Client: How does an antibody grip a helical surface that mixes greasy side chains with positively charged arginines? My target is the Tetracyclin repressor-like C-terminal group 31 domain-containing protein from Micromonosporaceae.

Target: MLDRWLSTGRARTLARYACLLEAVHRPELRPILDHGTVLRVQARDLLARAGAPDPRRQGDQFVAFVDGLLFDRLVGAGALSAPPAGSAESRADLRSAVRTLLRAFTGG

Starting Fv: VH: QVQLVQSGAEVKKPGSSVKVSCKASGGDSDFYVFHWVRQAPGQGLEWMGGILLILGTTDYNQRFKGRVTITADESTSTAYMELSSLRSEDTAVYYCARKDLFLIIPELKEYWGQGTLVTVSS VL: DIVMTQTPLSLSVTPGQPASISCRSSQSVVDSDGNALLHWYLQKPGQSPQLLIYFLSNRASGVPDRFSGSGSGTDFTLKISRVEAEDVGVYYCMQALGGLMTFGQGTKLEIK

Co-folded model of the target and the binder:
Amino acid sequence: MLDRWLSTGRARTLARYACLLEAVHRPELRPILDHGTVLRVQARDLLARAGAPDPRRQGDQFVAFVDGLLFDRLVGAGALSAPPAGSAESRADLRSAVRTLLRAFTGG
Amino acid sequence: QVQLVQSGAEVKKPGSSVKVSCKASGGDSDFYVFHWVRQAPGQGLEWMGGILLILGTTDYNQRFKGRVTITADESTSTAYMELSSLRSEDTAVYYCARKDLFLIIPELKEYWGQGTLVTVSS
Amino acid sequence: DIVMTQTPLSLSVTPGQPASISCRSSQSVVDSDGNALLHWYLQKPGQSPQLLIYFLSNRASGVPDRFSGSGSGTDFTLKISRVEAEDVGVYYCMQALGGLMTFGQGTKLEIK
């Protein structure tokens, strides 16, 4: 669940983003920039099942949008205005945002 | 920990329909697919189709040629599989499985129900 | 339709010895980035199937490291480095390219 990365996984998620920023200067950290083979294939599978016309590219784009949302919720304006991490409201809000993204990729 | 509980065994006549349910409890993924897989006595596994719960989009194995209909109720985390125009060859154990898609943690999680025996006999 | 062909269909192994199961697909199950959408399942006697290996070579949670998967293109292999009594059952490969799923016919593993 995405909300878990904002609540119980907060420290790990922040550490991941810090490493991603550092990878600009340290090429040995570049594998961290790939969301891993498992995550990438799963996102592409999700977009394919949603009916997206180019699931490979759109799966990668979907991951990028989700990272932007999580980053905003952790350190951006969303940290001040979004529902509290771990709450039912936060889970519903993230689910709604993801549904909107998936439909945008499928023309729905 | 996700648990899948399927509806009970059924005995059906040829030409009728059966609808099997699969209720998921627990788990925290936002995105998952229910798959239906059957196994005739002494035979291997055969994928029937699946449904992406968040959008309700479905994929079907063409071997069933419109005899299978998969639906879901997102609010109860329950998937349904209906197989129509039953034949004796449809006698099998019908499994549901839940595949959790797109976890930020690089791990694939898949959960299986206990199976539902459907017997088609005259 | 992609066809998945397993060999052997049955094998009997002395405990402690290795086992190898082959799976061949009728067309490539590798995506454009080189990711193989091939999984392995174990169905123990009287149980539901369980995921063993996913995306070619990743072990599912709780699967001992004596299980490994490898291969490329259309030829894939599941290896068990040292077979134990708990490993008996039927092993299936499964391809998932394009969201459609096809199982191999299964390989029954027995202990001598």

Consultant: It has to cover the nonpolar parts without burying charges unpaired. Every structure and binding verdict here comes from computation, not experiment. HC and LC mark the antibody's heavy and light chains, and unmarked residues are the target's. Numbering runs sequentially along each chain.

Client: Would ordering HC D30E/L52F give me a better binder? HC Asp30 touches Met1 and hydrogen-bonds with Leu2 and Arg95, while HC Leu52 rests against Leu46, Arg49 and Ala50.

Consultant: No, a far worse one is predicted, so the start remains the current lead. This mutant cannot be placed reliably on the target, leaving no contacts to show which swap hurts.

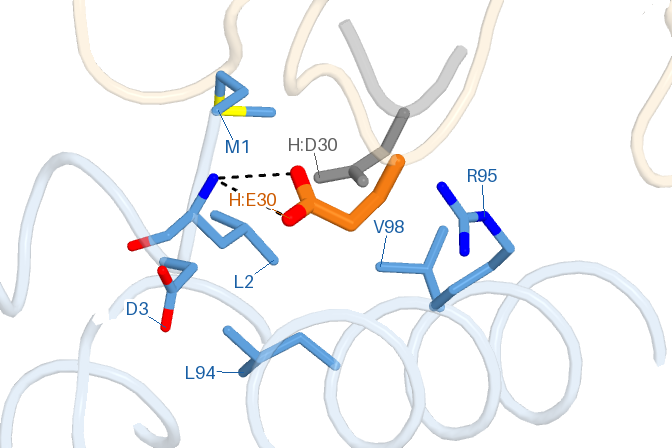
HC D30E, old side chain gray and new orange, with target Met1, Leu2 and Arg95 in blue. Here and below, any dashes link polar atoms that lie close in one sampled model; the discussion ignores those that don't recur across predictions.

Client: Is HC D28Q/V33Q an upgrade? HC Asp28 salt-bridges Arg4 and bonds to Met1 backbone to backbone; HC Val33 touches Arg49.

Consultant: No, it's a predicted sideways move and isn't kept. HC Gln28 only grazes Met1. HC Gln33 hydrogen-bonds to Arg49, which loses its salt bridge with HC Asp59. Gains and losses may cancel.

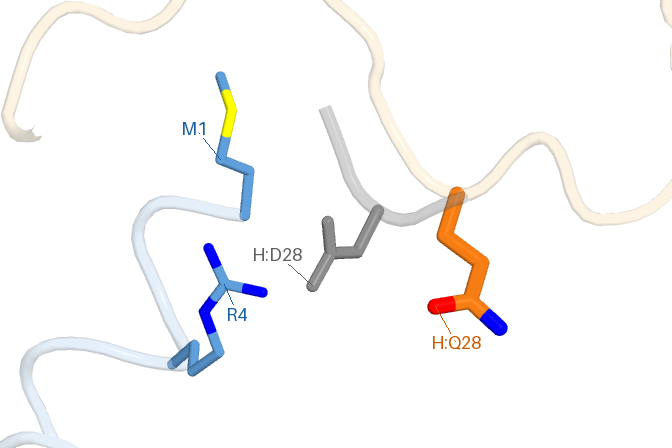
HC D28Q beside Met1 and Arg4.

Client: Does HC V33E, replacing that same valine beside Arg49, undermine the current lead?

Consultant: No, it's predicted to build on it, and we carry it forward. HC Glu33 forms a salt bridge with Arg49, and that charge pairing probably explains the gain.

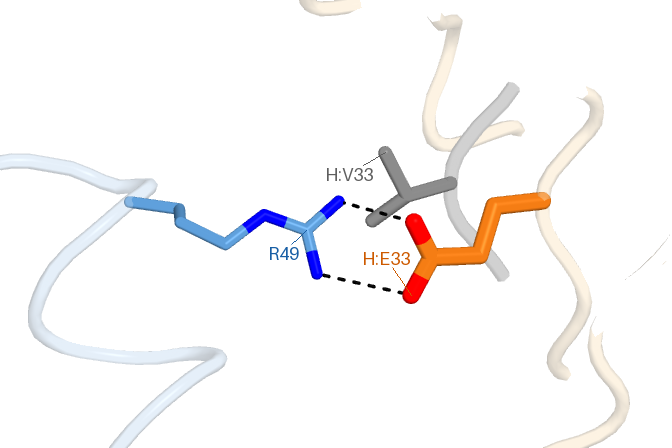
HC V33E beside Arg49.

Client: Is HC I54L neutral? The isoleucine touches Arg95, and its backbone hydrogen-bonds to Arg99.

Consultant: Yes, neutral in the prediction, so isoleucine stays. Leucine keeps both interactions and also leans against Val98 and Arg99. These similarly sized side chains apparently do much the same job.

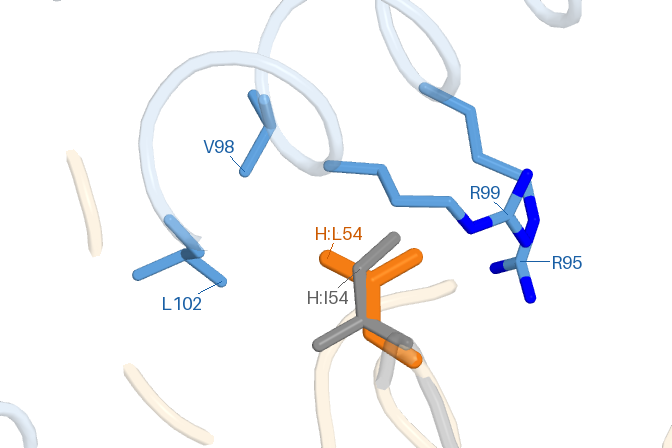
HC I54L among Arg95, Val98 and Arg99.

Client: Would HC F31I/F102D be a better binder to order? HC Phe31 touches Met1 and Val98. HC Phe102, in CDR-H3, contacts Met1, Leu39, Gln42, Ala43 and Leu46, with backbone hydrogen bonds to Trp5 and Gln42.

Consultant: Yes, it's expected to bind better and becomes the current lead. HC Ile31 meets nonpolar Leu46, Phe62 and Val98, while HC Asp102 salt-bridges Arg4 and hydrogen-bonds to Trp5. Each seems chemically suited to its neighbours, so I can't credit either alone.

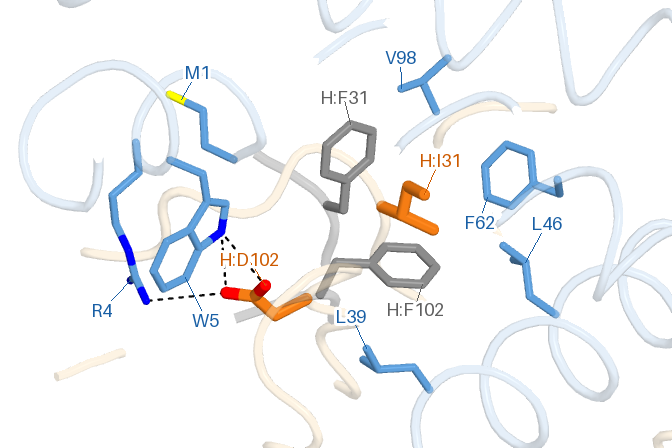
HC F31I/F102D with Arg4, Trp5, Leu46, Phe62 and Val98.

Client: Is HC L101F/I104M an upgrade? HC Leu101 touches Leu46, and HC Ile104 lies against Trp5 and Leu70.

Consultant: Yes, a predicted upgrade, and both swaps stay. HC Phe101 spans Gln42, Asp45 and Leu46, and HC Met104 keeps the isoleucine's partners. The ring's broader coverage could help, as could methionine's flexibility.

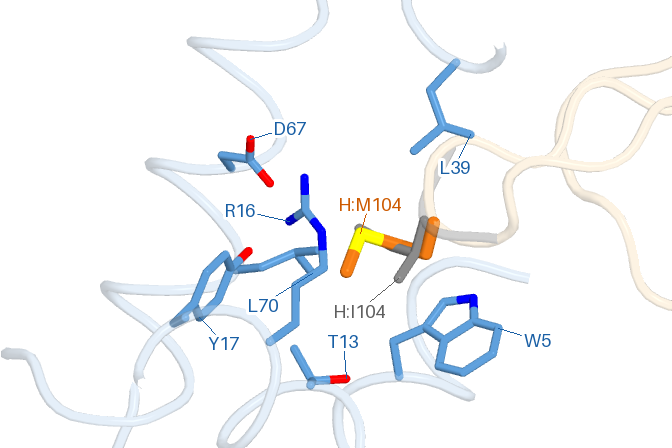
HC I104M near Trp5 and Leu70.

Client: Does HC P106W undermine what works? The proline sits against His35 and Val38.

Consultant: Yes, modelled binding weakens, so proline stays. Tryptophan retains His35 but loses Val38. It may be too bulky, or the loop may need proline's rigidity.

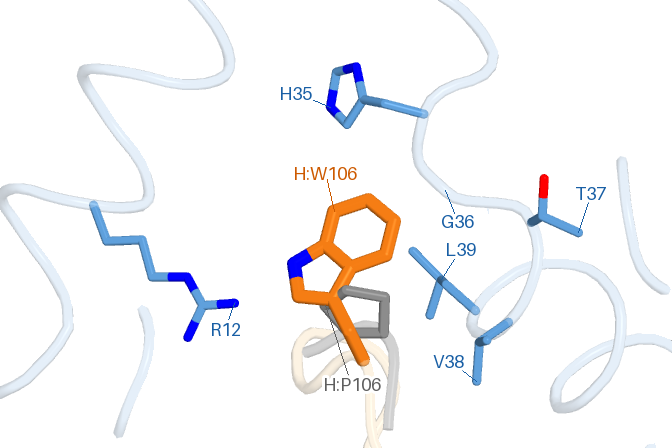
HC P106W near His35, Val38 and Leu39.

Client: Is HC L52R/L103I a neutral change? HC Leu52 now touches Leu46 and Ala50, and HC Leu103 touches Phe62 and Val66.

Consultant: No, it's predicted to be detrimental and is dropped. HC Arg52 sits close to Arg49, and HC Ile103 trades Phe62 for Leu39. Repulsion between the arginines is a plausible cause, though this mutant doesn't isolate it.

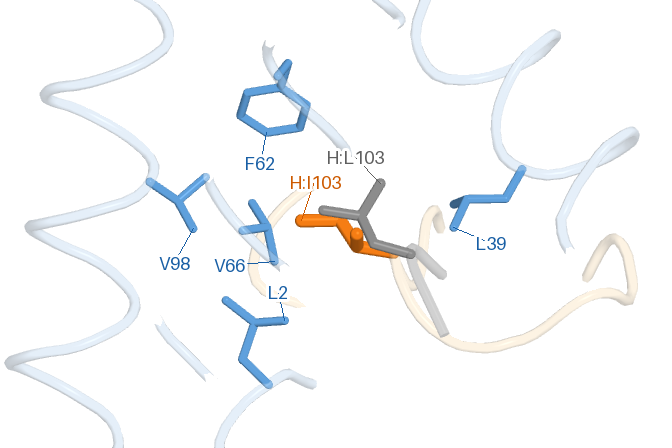
HC L103I among Leu39, Phe62 and Val66.

Client: Would ordering HC E33V/L52I/K99Q get me a better binder? HC Glu33 pairs with Arg49, HC Leu52 contacts Leu46 and Ala50, and HC Lys99 pairs with Asp45.

Consultant: Yes, better by prediction, making it the current lead. HC Ile52 contacts Leu46, Arg49 and Ala50, and HC His35 also reaches Arg49. Yet both salt bridges go: HC Val33 only skims the target, and HC Gln99 has no stable partner. Improved packing may compensate, but the contacts don't fully explain the gain or show that restoring valine itself helps.

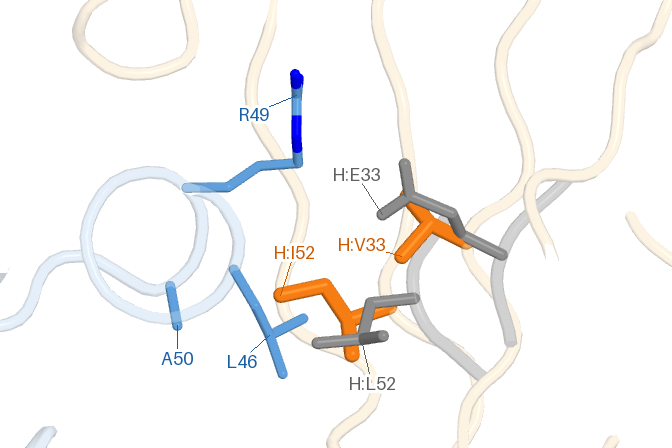
HC E33V/L52I with Leu46, Arg49 and Ala50.

Client: Is HC D28Q/T57W/P106Y an upgrade? HC Asp28 engages Met1 and Arg4, HC Thr57 touches Ala50, and HC Pro106 now meets Val38 and Leu39.

Consultant: No, it's a steep predicted downgrade, so we leave it. HC Tyr106 gains a hydrogen bond to Arg16 and HC Trp57 still touches Ala50, but HC Gln28 loses the Arg4 salt bridge and HC Asp59 loses its bridge to Arg49. Since an earlier mutant tolerates both losses, I suspect the bulky rings.

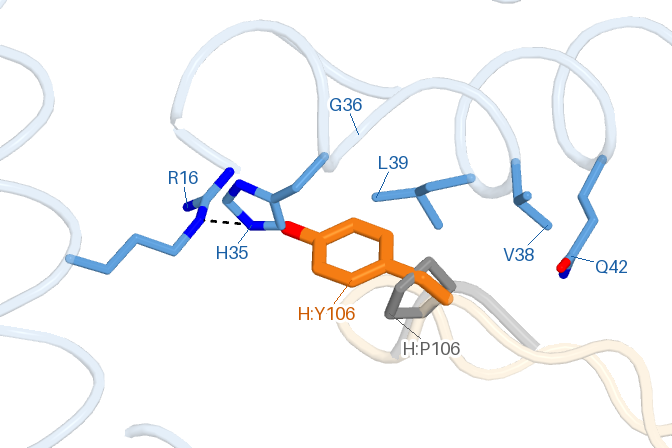
HC P106Y with Arg16, His35, Gly36 and Leu39.

Client: Does HC L103I/LC S32A undermine the current lead? HC Leu103 nestles among Leu2, Phe62, Val66 and Val98; LC Ser32 just brushes Arg56.

Consultant: No, it keeps pace in the model, but isn't adopted. HC Ile103 contacts Val63, Val66 and Asp67, perhaps an even trade, and LC Ala32 remains peripheral.

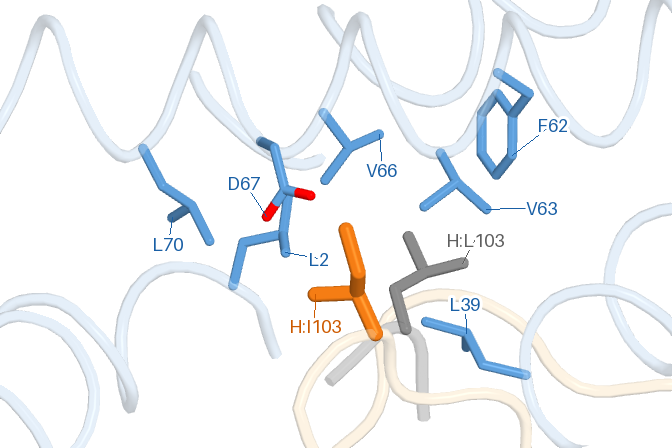
HC L103I near Phe62, Val63, Val66 and Asp67.

Client: Is LC G98Y neutral? That glycine hardly reaches Ala48.

Consultant: Yes, computed binding is about the same, and glycine stays. Tyrosine scarcely reaches Ala48 either, suggesting that its ring lies outside the interface.

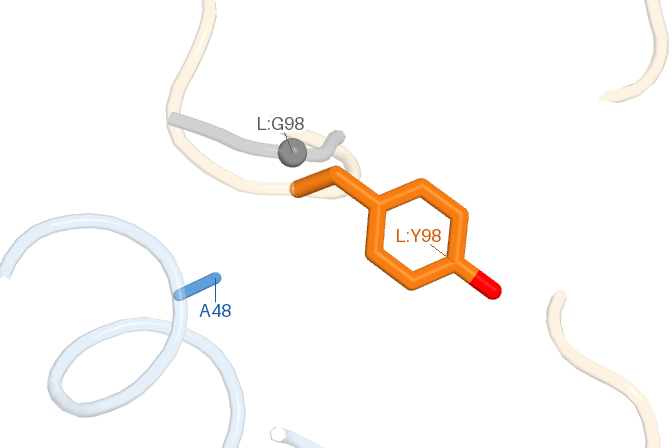
LC G98Y beside Ala48.

Client: Would HC I52W/LC G99Y give me a better binder? HC Ile52 covers Leu46, Arg49 and Ala50, and the backbone of LC Gly99 hydrogen-bonds to Arg49.

Consultant: No, a much worse one is predicted, and neither swap is kept. HC Trp52 holds Leu46 and Ala50 but loses Arg49, as does HC His35, and LC Tyr99 makes no lasting contact. One or both rings probably disrupt the fit around that arginine.

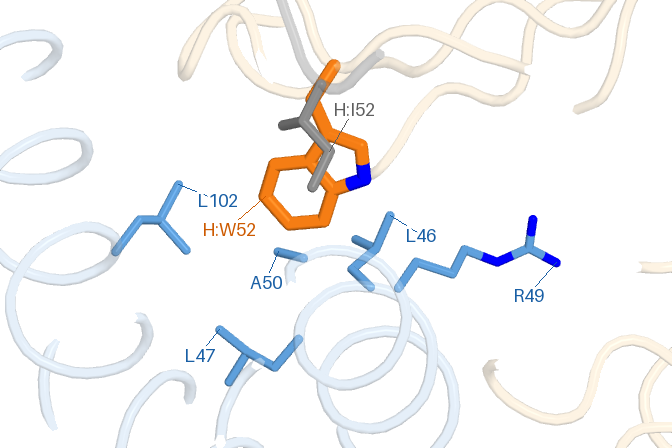
HC I52W with Leu46, Arg49 and Ala50.

Client: Is HC L108V/LC D33S an upgrade? HC Leu108 grazes Gln42, while LC Asp33 salt-bridges Arg44 and Arg56.

Consultant: No, a predicted downgrade, so the current lead stands. HC Val108 settles against Gln42, but LC Ser33 offers only a hydrogen bond to Arg56. Removing the charge between those arginines is the likelier cost, although the swaps come together.

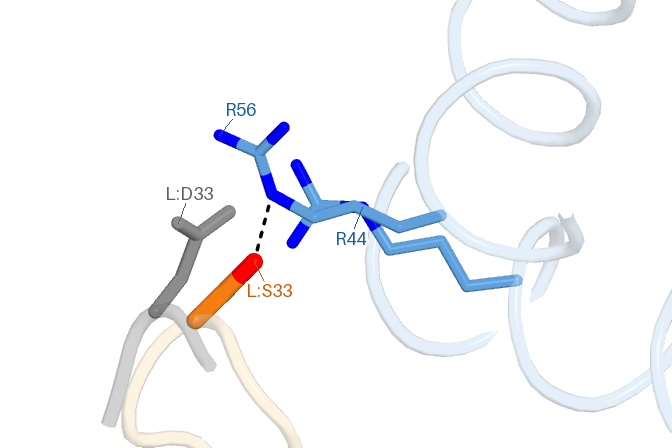
LC D33S with Arg44 and Arg56.

Client: Which design ranks highest overall?

Consultant: The one carrying HC F31I/L52I/K99Q/L101F/F102D/I104M. It is predicted to bind far better than the start, with a confidently modelled interface.

Its sequence: VH: QVQLVQSGAEVKKPGSSVKVSCKASGGDSDIYVFHWVRQAPGQGLEWMGGIILILGTTDYNQRFKGRVTITADESTSTAYMELSSLRSEDTAVYYCARQDFDLMIPELKEYWGQGTLVTVSS VL: DIVMTQTPLSLSVTPGQPASISCRSSQSVVDSDGNALLHWYLQKPGQSPQLLIYFLSNRASGVPDRFSGSGSGTDFTLKISRVEAEDVGVYYCMQALGGLMTFGQGTKLEIK

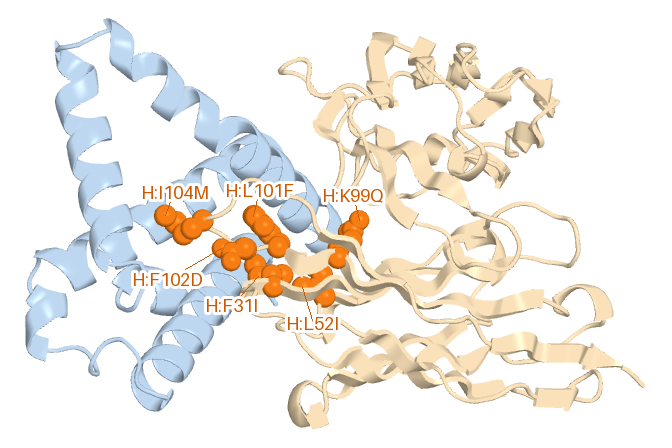
The whole complex, target pale blue and binder pale orange, with side chains that differ from the start as orange spheres.

Client: So what does this target want from a binder?

Consultant: The predictions favor hydrophobic packing combined with acidic partners for the arginines. HC Ile31, Ile52 and Phe101 gather around Leu46, HC Leu103 meets Phe62 and Val66, and HC Met104 and Ile105 cover Trp5. Among the acids, HC Asp28 and Asp102 pair with Arg4, HC Asp59 with Arg49, HC Glu74 with Arg99, LC Asp31 with Arg44, and LC Asp33 with both Arg44 and Arg56.

They also favor a medium-sized aliphatic side chain at HC 52, proline at HC 106, an acid at LC 33 and glycine at LC 99. Avoid large rings at HC 52 and HC 106, and crowding or added positive charge beside Arg49, bearing in mind that most of these cautions rest on combined swaps.